# Side-chain substitutions in a helical minibinder against CheW

The site studied on the chemotaxis protein CheW from Chloroflexales posed a problem of mixed chemistry. It was built mostly from β-strands, with small aliphatic side chains lying among charged ones, most of them acidic. A binder had to cover the nonpolar surface while leaving the neighbouring charges either solvated or paired.

Target sequence: MSNTEATTSDIIVTFRIGRQYYALPLDAVSQVVRLPDLTDIAGATATLAGMLNLRGTFLPVIDGHALMGVTSGYALDSSILVIALDGAPALGLLADEVDAVEQIPATGISELINSAPFVSGIMRDSERSVILLDPRILHMSIADSR

Starting minibinder, 73 residues: MKLSEKAIGQFIDVYNRVKAAKENGESVEVFKEFEKEILEYLKKHRKEGTPESEFFIIAYEALLRKVRRKINQ

Folding the sequences together gives this model.
């Protein structure tokens, strides 16, 4: 039975990187900021776009295109989803467009075999597939710098 | 950002009603009513200037674009 009251455990933020839709748990997203606020630094990894200055705390920002193997530049309307772990901002994820806040459908989440470690599943509706990301494993992938 | 549960619920309600209307092939007049409702939410959030309201501005603008595509087909 779907939850008709809004709770953060059933709620996701959907966004697009390239032509594919992705989601994060809403309670893992502490803020959404627009691309022009990004500060570049020297020495970033292949998947690191730069650093975000969030009120004096610098957070690494993953380049969503690099992470997902998309070859293109970003539009000016691109956004960074600021991901919090244990109540504290930890990283940003640069995406082409933030799409919506949605409930996970009653049909649920399916496994996606042979996917990257940071993929926790997939869900579908009549128009698209949405790949769910695990924010903790995504954060660990920065530390590995692979 | 700590999003208000009331504001989250309001967005999800509108989002789900728009989605159902698209799936049911509802008339342009129905989508024009959604446009009015979404614009009222945007007006409210644009007055606030908080990280919470910025999130909802982004989300309602994305929903508004979807609704307007249906109106203009």
């Amino acid at each position: 039975m779907s939850n008709t009251e809004a709770t953060t455990s059933d709620i996701i933020v959907t966004f697009r990187i390239g032509r594919q839709y992705y989601a994060l748990p809403l309670d893992a997203v502490s803020q959404v900021v627009r691309l022009p606020d990004l500060t570049d630094i020297a020495g970033a990894t292949a998947t690191l776009a730069g650093m975000l200055n969030l009120r004096g705390t610098f957070l690494p920002v993953i380049d969503g295109h690099a992470l997902m193997g998309v070859t293109s530049g970003y539009a000016l309307d691109s956004s960074i989803l600021v991901i919090a772990l244990d109540g504290a901002p930890a990283l940003g994820l640069l995406a082409d467009e933030v799409d919506a806040v949605e409930q996970i459908p009653a049909t649920g989440i399916s496994e996606l075999i042979n996917s990257a470690p940071f993929v926790s599943g997939i869900m579908r509706d009549s128009e698209r597939s949405v790949i769910l990301l695990d924010p903790r494993i995504l954060h660990m992938s920065i530390a590995d710098s692979r | 950002m700590k999003l208000s549960e009331k504001a989250i619920g309001q967005f999800i309600d509108v989002y789900n009603r728009v989605k159902a209307a698209k799936e049911n092939g509802e008339s342009v007049e129905v989508f024009k009513e959604f446009e009015k409702e979404i614009l009222e939410y945007l007006k409210k959030h644009r007055k606030e200037g908080t990280p919470e309201s910025e999130f909802f501005i982004i989300a309602y603008e994305a929903l508004l674009r979807k609704v307007r595509r249906k109106i203009n087909q």

The starting design faced the site with its N-terminal loop, helix 1 and helix 3. Each step introduced one mutation into the working design, the best sequence up to that point. All structures and changes in binding described here came from computational prediction, and none was measured.

## 1. A62L

Ala62, in binder helix 3, only grazed target Val98 and Asp99. With leucine in its place, predicted affinity fell sharply. The variant could not be placed reliably on the target, and the mutation was dropped. The helix probably lay too close to the strand at this point to accommodate a much larger side chain.

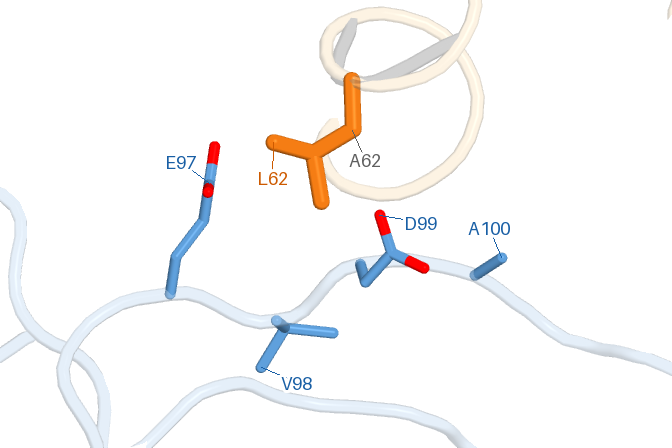
A62L superimposed on the earlier pose, with the old side chain in gray, the new one in orange and target Glu97, Val98, Asp99 and Ala100 in blue. The close-ups each come from a single predicted structure, whose polar contacts are dashed; a bond that most other predictions lack is treated as absent in the text.

## 2. M1L

The binder's first residue, Met1, rested against target Val29, Ser30 and Gln31. Changing it to leucine left predicted affinity about the same, and methionine was retained. Leu1 reached only Ser30, which suggested that the other contacts of this terminal residue contributed little.

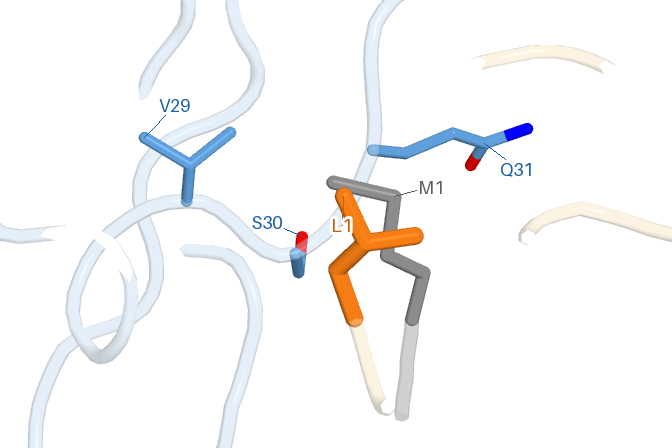
M1L beside target Val29, Ser30 and Gln31.

## 3. Y15E

Tyr15 in binder helix 1 lay against target Ala100 and Glu102 and formed hydrogen bonds with Glu102 and Arg128. Its replacement by glutamate was disfavored by the calculation and was not kept.

Glu15 made only marginal contact with Ala100 and Val101. Elsewhere, binder Phe11 lost its contact with target Ala100, and binder Lys19 its salt bridge to target Asp125. Removing the ring and placing a negative charge near Glu102 could each have loosened this part of the helix.

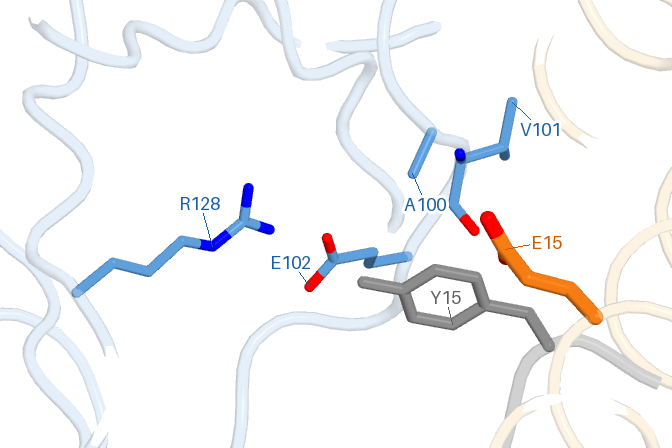
Y15E with target Ala100, Val101, Glu102 and Arg128.

## 4. E54F

Glu54 in binder helix 3, which formed a salt bridge with target Arg34, was changed to phenylalanine. Predicted affinity was lower, so the glutamate stayed. The ring found a nonpolar contact on target Val32, but this apparently did not make up for the lost charge pair.

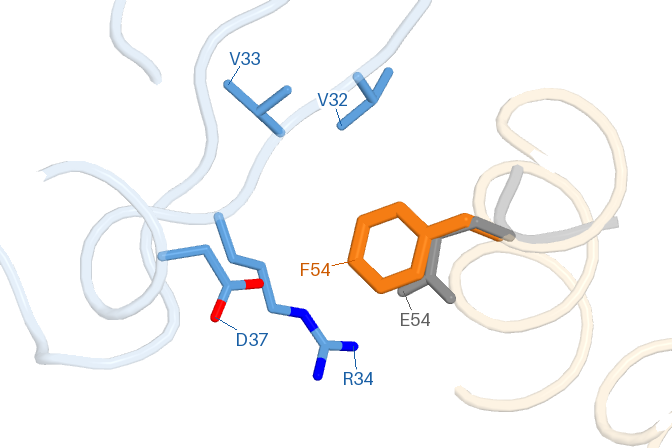
E54F near target Val32, Val33, Arg34 and Asp37.

## 5. I12F

Binder Ile12, in helix 1, sat against target Ile11 and Val101. The predicted effect of phenylalanine here was strongly negative, and isoleucine was kept. No dependable binding arrangement emerged for the variant. Because both residues are hydrophobic, shape was the likely problem: a rigid ring may not have fitted the space occupied by the smaller, branched chain.

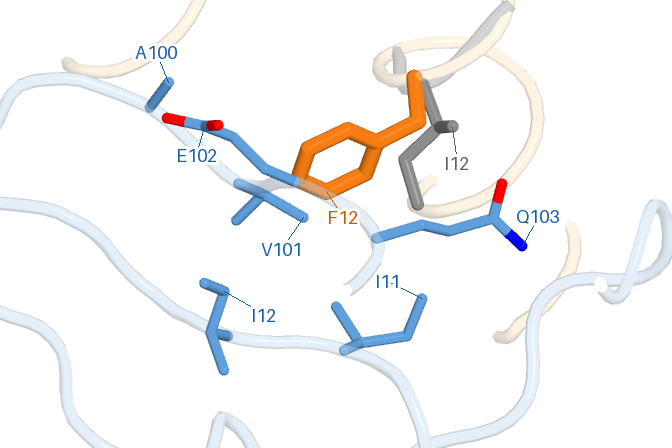
I12F overlaid on the earlier pose, with target Ile11, Ile12 and Ala100 through Gln103.

## 6. K19R

Lys19 in binder helix 1 lay alongside target Asp125 and formed a salt bridge with it. When arginine was substituted, predicted affinity fell, and the mutation was discarded. The position of the variant on the target was uncertain, so its contacts could not explain the result. Positive charge alone seemed insufficient, perhaps because the broad guanidinium group needs a different geometry from the compact amine of lysine.

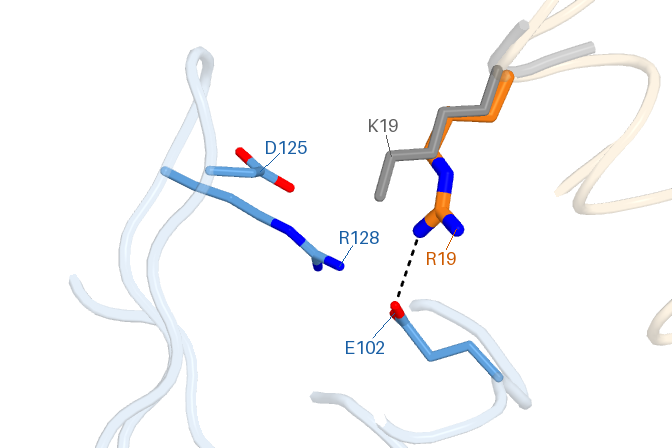
K19R with target Glu102, Asp125 and Arg128.

## 7. P51V

Pro51, early in binder helix 3, had no consistent contact with the target. With valine at this position, predicted affinity was much higher, and P51V entered the working design.

Val51 settled against target Gln31. That contact may have helped, but so may the change in the backbone. Proline restricts the main chain and lacks an amide hydrogen, so its removal could have let the helix sit better on the site. This step alone did not separate the two explanations.

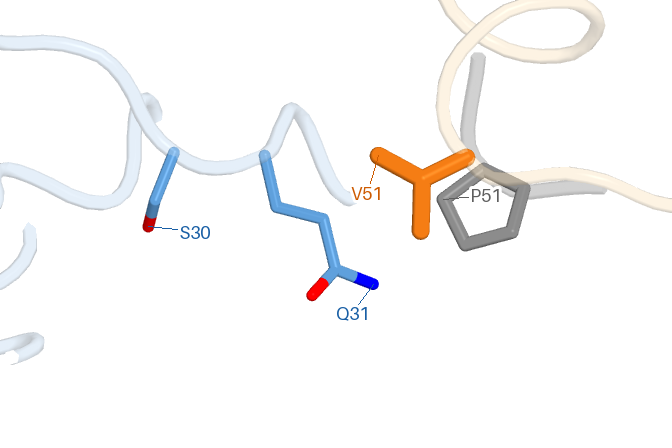
P51V beside target Ser30 and Gln31.

## 8. K19M

In the new working design, binder Lys19 still touched and paired with target Asp125. Methionine, similar in length but uncharged, was strongly disfavored by the calculation, and lysine remained.

Met19 made no lasting target contact. A close approach between like charges, binder Glu23 and target Glu127, also disappeared, without rescuing the variant. Taken with K19R, the result suggested that both the charge and the shape of lysine mattered.

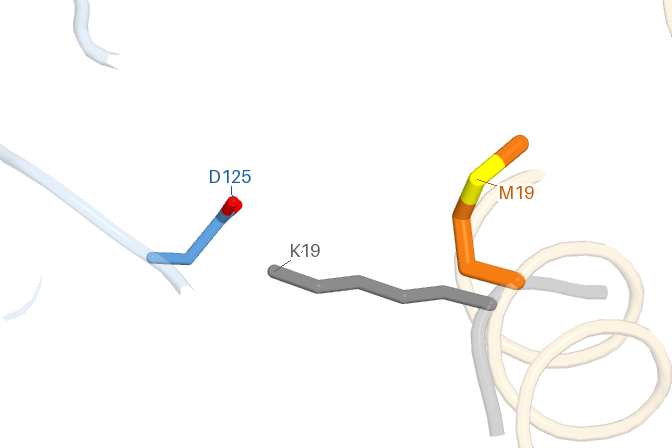
K19M and target Asp125.

## 9. E61P

Glu61 in binder helix 3 formed a salt bridge with target Arg34 in the working design. On its mutation to proline, predicted affinity fell steeply, and the change was rejected. The calculation did not settle on a reliable complex. Proline removed the charge and probably also disrupted hydrogen bonding in the middle of the helix, although the two costs could not be distinguished.

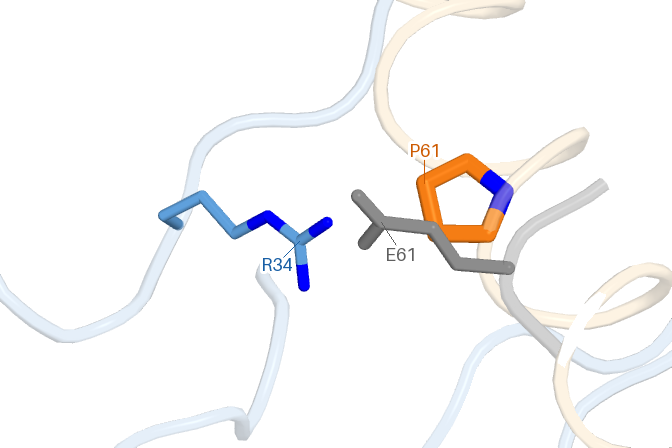
E61P and target Arg34.

## 10. A59L

Ala59 in binder helix 3 made only a glancing contact with target Asp99. Predicted affinity rose when it became leucine, and A59L was carried forward with P51V.

Leu59 reached target Ala100 and Val101. Contacts were also gained between binder Met1 and target Gln31, binder Ile8 and target Leu26, and binder Ile12 and target Val101. The leucine probably filled a gap over the nonpolar patch and steadied the surrounding interface. The contrast with A62L, about one helical turn away, indicated that the value of enlarging an alanine depended on the room in front of it.

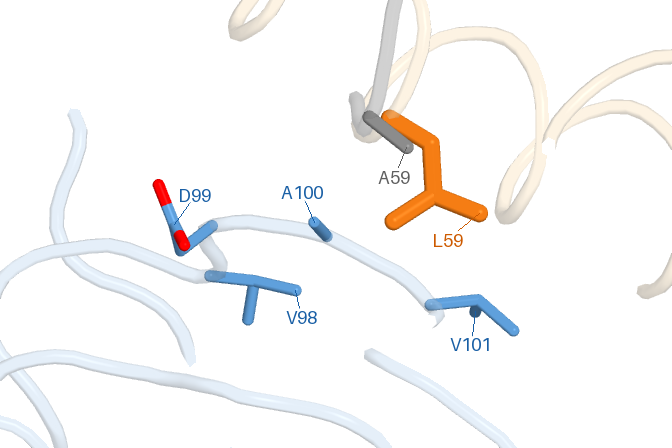
A59L with target Val98, Asp99, Ala100 and Val101.

## 11. F55H

Phe55 in binder helix 3 nestled among target Val13, Leu26, Val32 and Val101. Substituting histidine had a large negative predicted effect, and phenylalanine was retained. The variant had no well-defined placement on the target. A smaller, polar imidazole would be expected to fill this aliphatic hollow poorly and to give up water without finding side chains to hydrogen-bond with.

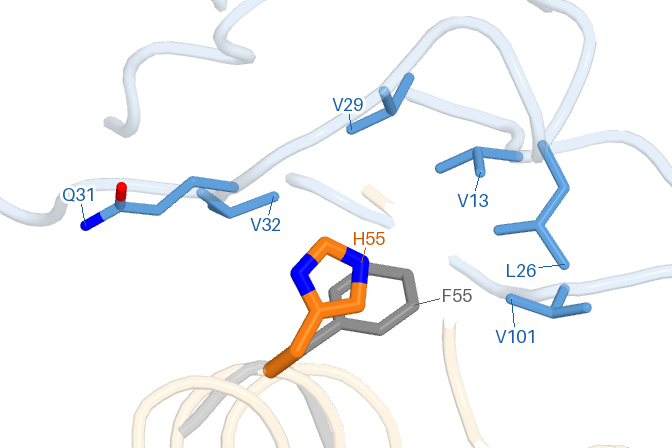
F55H superimposed on the earlier pose, with target Val13, Leu26, Val29, Gln31, Val32 and Val101.

## 12. V51A

Binder Val51, in contact with target Gln31, was shortened to alanine. Predicted affinity was essentially unchanged, and valine stayed in the working design. Ala51 hardly reached Gln31, implying that the gain in step 7 owed more to the removal of proline than to the valine contact.

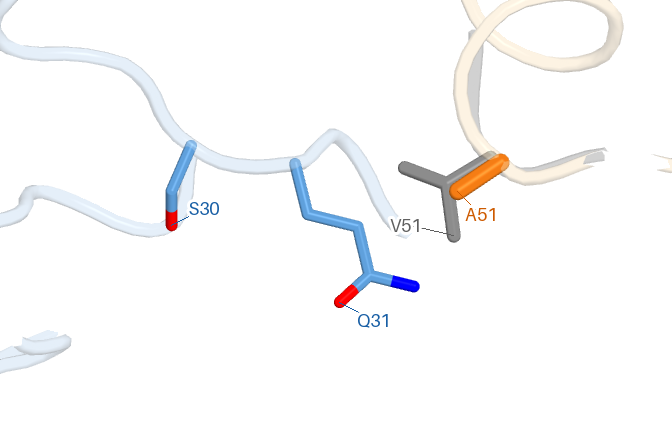
V51A beside target Ser30 and Gln31.

## 13. F11V

Phe11 in binder helix 1 covered target Ala100 and Val101. Valine at this position was neither favored nor disfavored by the calculation and was not adopted.

Val11 had no persistent target contact, while binder Lys66 gained a hydrogen bond to the backbone of target Asp99. That bond may have offset the loss. Alternatively, the ring may have been dispensable because binder Leu59 already touched the same target residues.

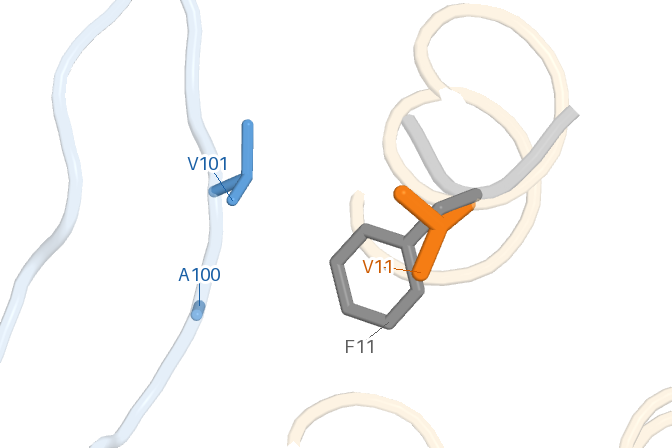
F11V with target Ala100 and Val101.

## 14. L3Y

Leu3, in the binder's N-terminal loop, leaned on target Leu26. The predicted effect of changing it to tyrosine was positive, and L3Y joined the working design.

Tyr3 preserved the Leu26 contact and added hydrogen bonding to the target backbone at Val29, Ser30 and Gln31. Binder Ile8 gained a contact with target Val101, while binder Met1 lost its contact with Gln31. Tyrosine probably suited this border of the site because its ring could cover nonpolar surface while its hydroxyl reached exposed main-chain groups.

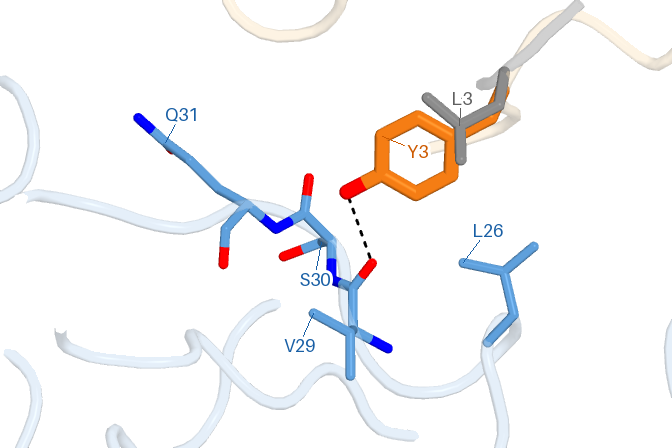
L3Y with target Leu26, Val29, Ser30 and Gln31.

## 15. Y15F

Binder Tyr15 now touched target Ala100 and Glu102 and was hydrogen-bonded to the latter. Removing its hydroxyl by mutation to phenylalanine had a roughly neutral predicted effect, and tyrosine was kept. Phe15 lay against the same residues without the hydrogen bond. Together with Y15E, this pointed to the ring as the useful part of the side chain.

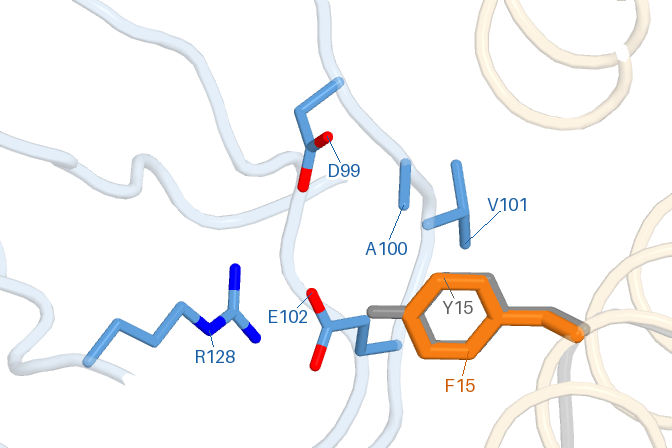
Y15F near target Asp99 through Glu102 and Arg128.

## 16. V51Q

Binder Val51, still resting on target Gln31, was replaced by glutamine. Predicted affinity held about level, and the working design was left as it was. Gln51 maintained the Gln31 contact, although binder Phe55 lost touch with target Val13. The similar results for valine, alanine and glutamine supported the inference that this position mainly needed to be free of proline.

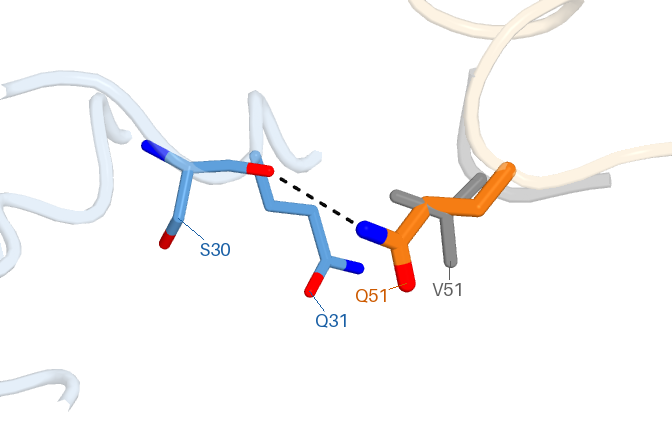
V51Q beside target Ser30 and Gln31.

## The final design and the preferences of the site

The best design combined three mutations, L3Y/P51V/A59L. Its predicted affinity was much higher than that of the starting sequence, and its interface was modelled with confidence.

Final sequence: MKYSEKAIGQFIDVYNRVKAAKENGESVEVFKEFEKEILEYLKKHRKEGTVESEFFIILYEALLRKVRRKINQ

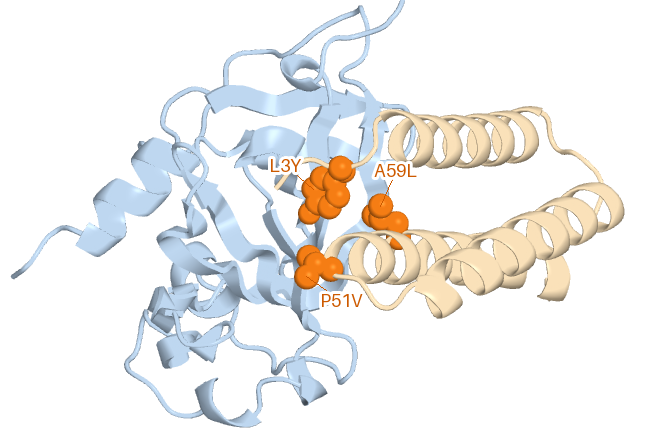
The final complex, with CheW in pale blue, the binder in pale orange and the side chains that differ from the start as orange spheres.

The predictions favored a closely fitted hydrophobic centre over target Ile11, Val13, Leu26, Val32, Ala100 and Val101. On the binder, this meant a nonpolar ring at position 55 and branched aliphatic chains at 12 and 59, supported by Ile8 and Ile58, which were not varied. At the margins, they favored tyrosine at position 3, within reach of the target backbone, and an aromatic ring at 15, with or without a hydroxyl. Positions 1 and 11 tolerated the substitutions tried, as did 51 once proline was gone.

Around this centre, the predictions favored complementary charges, most clearly lysine at binder position 19 opposite target Asp125. Glutamate was preferred to the alternatives tried at 54 and 61, although only Glu61 paired with target Arg34 in the final model. Binder Lys22, Arg65 and Lys66 paired with target Glu127, Glu97 and Asp99, respectively, but their contributions were untested. The features to avoid, by the calculation, were extra bulk at binder positions 12 and 62, a polar ring at 55, an acid at 15, arginine or methionine at 19, and proline at 51 or 61 in helix 3.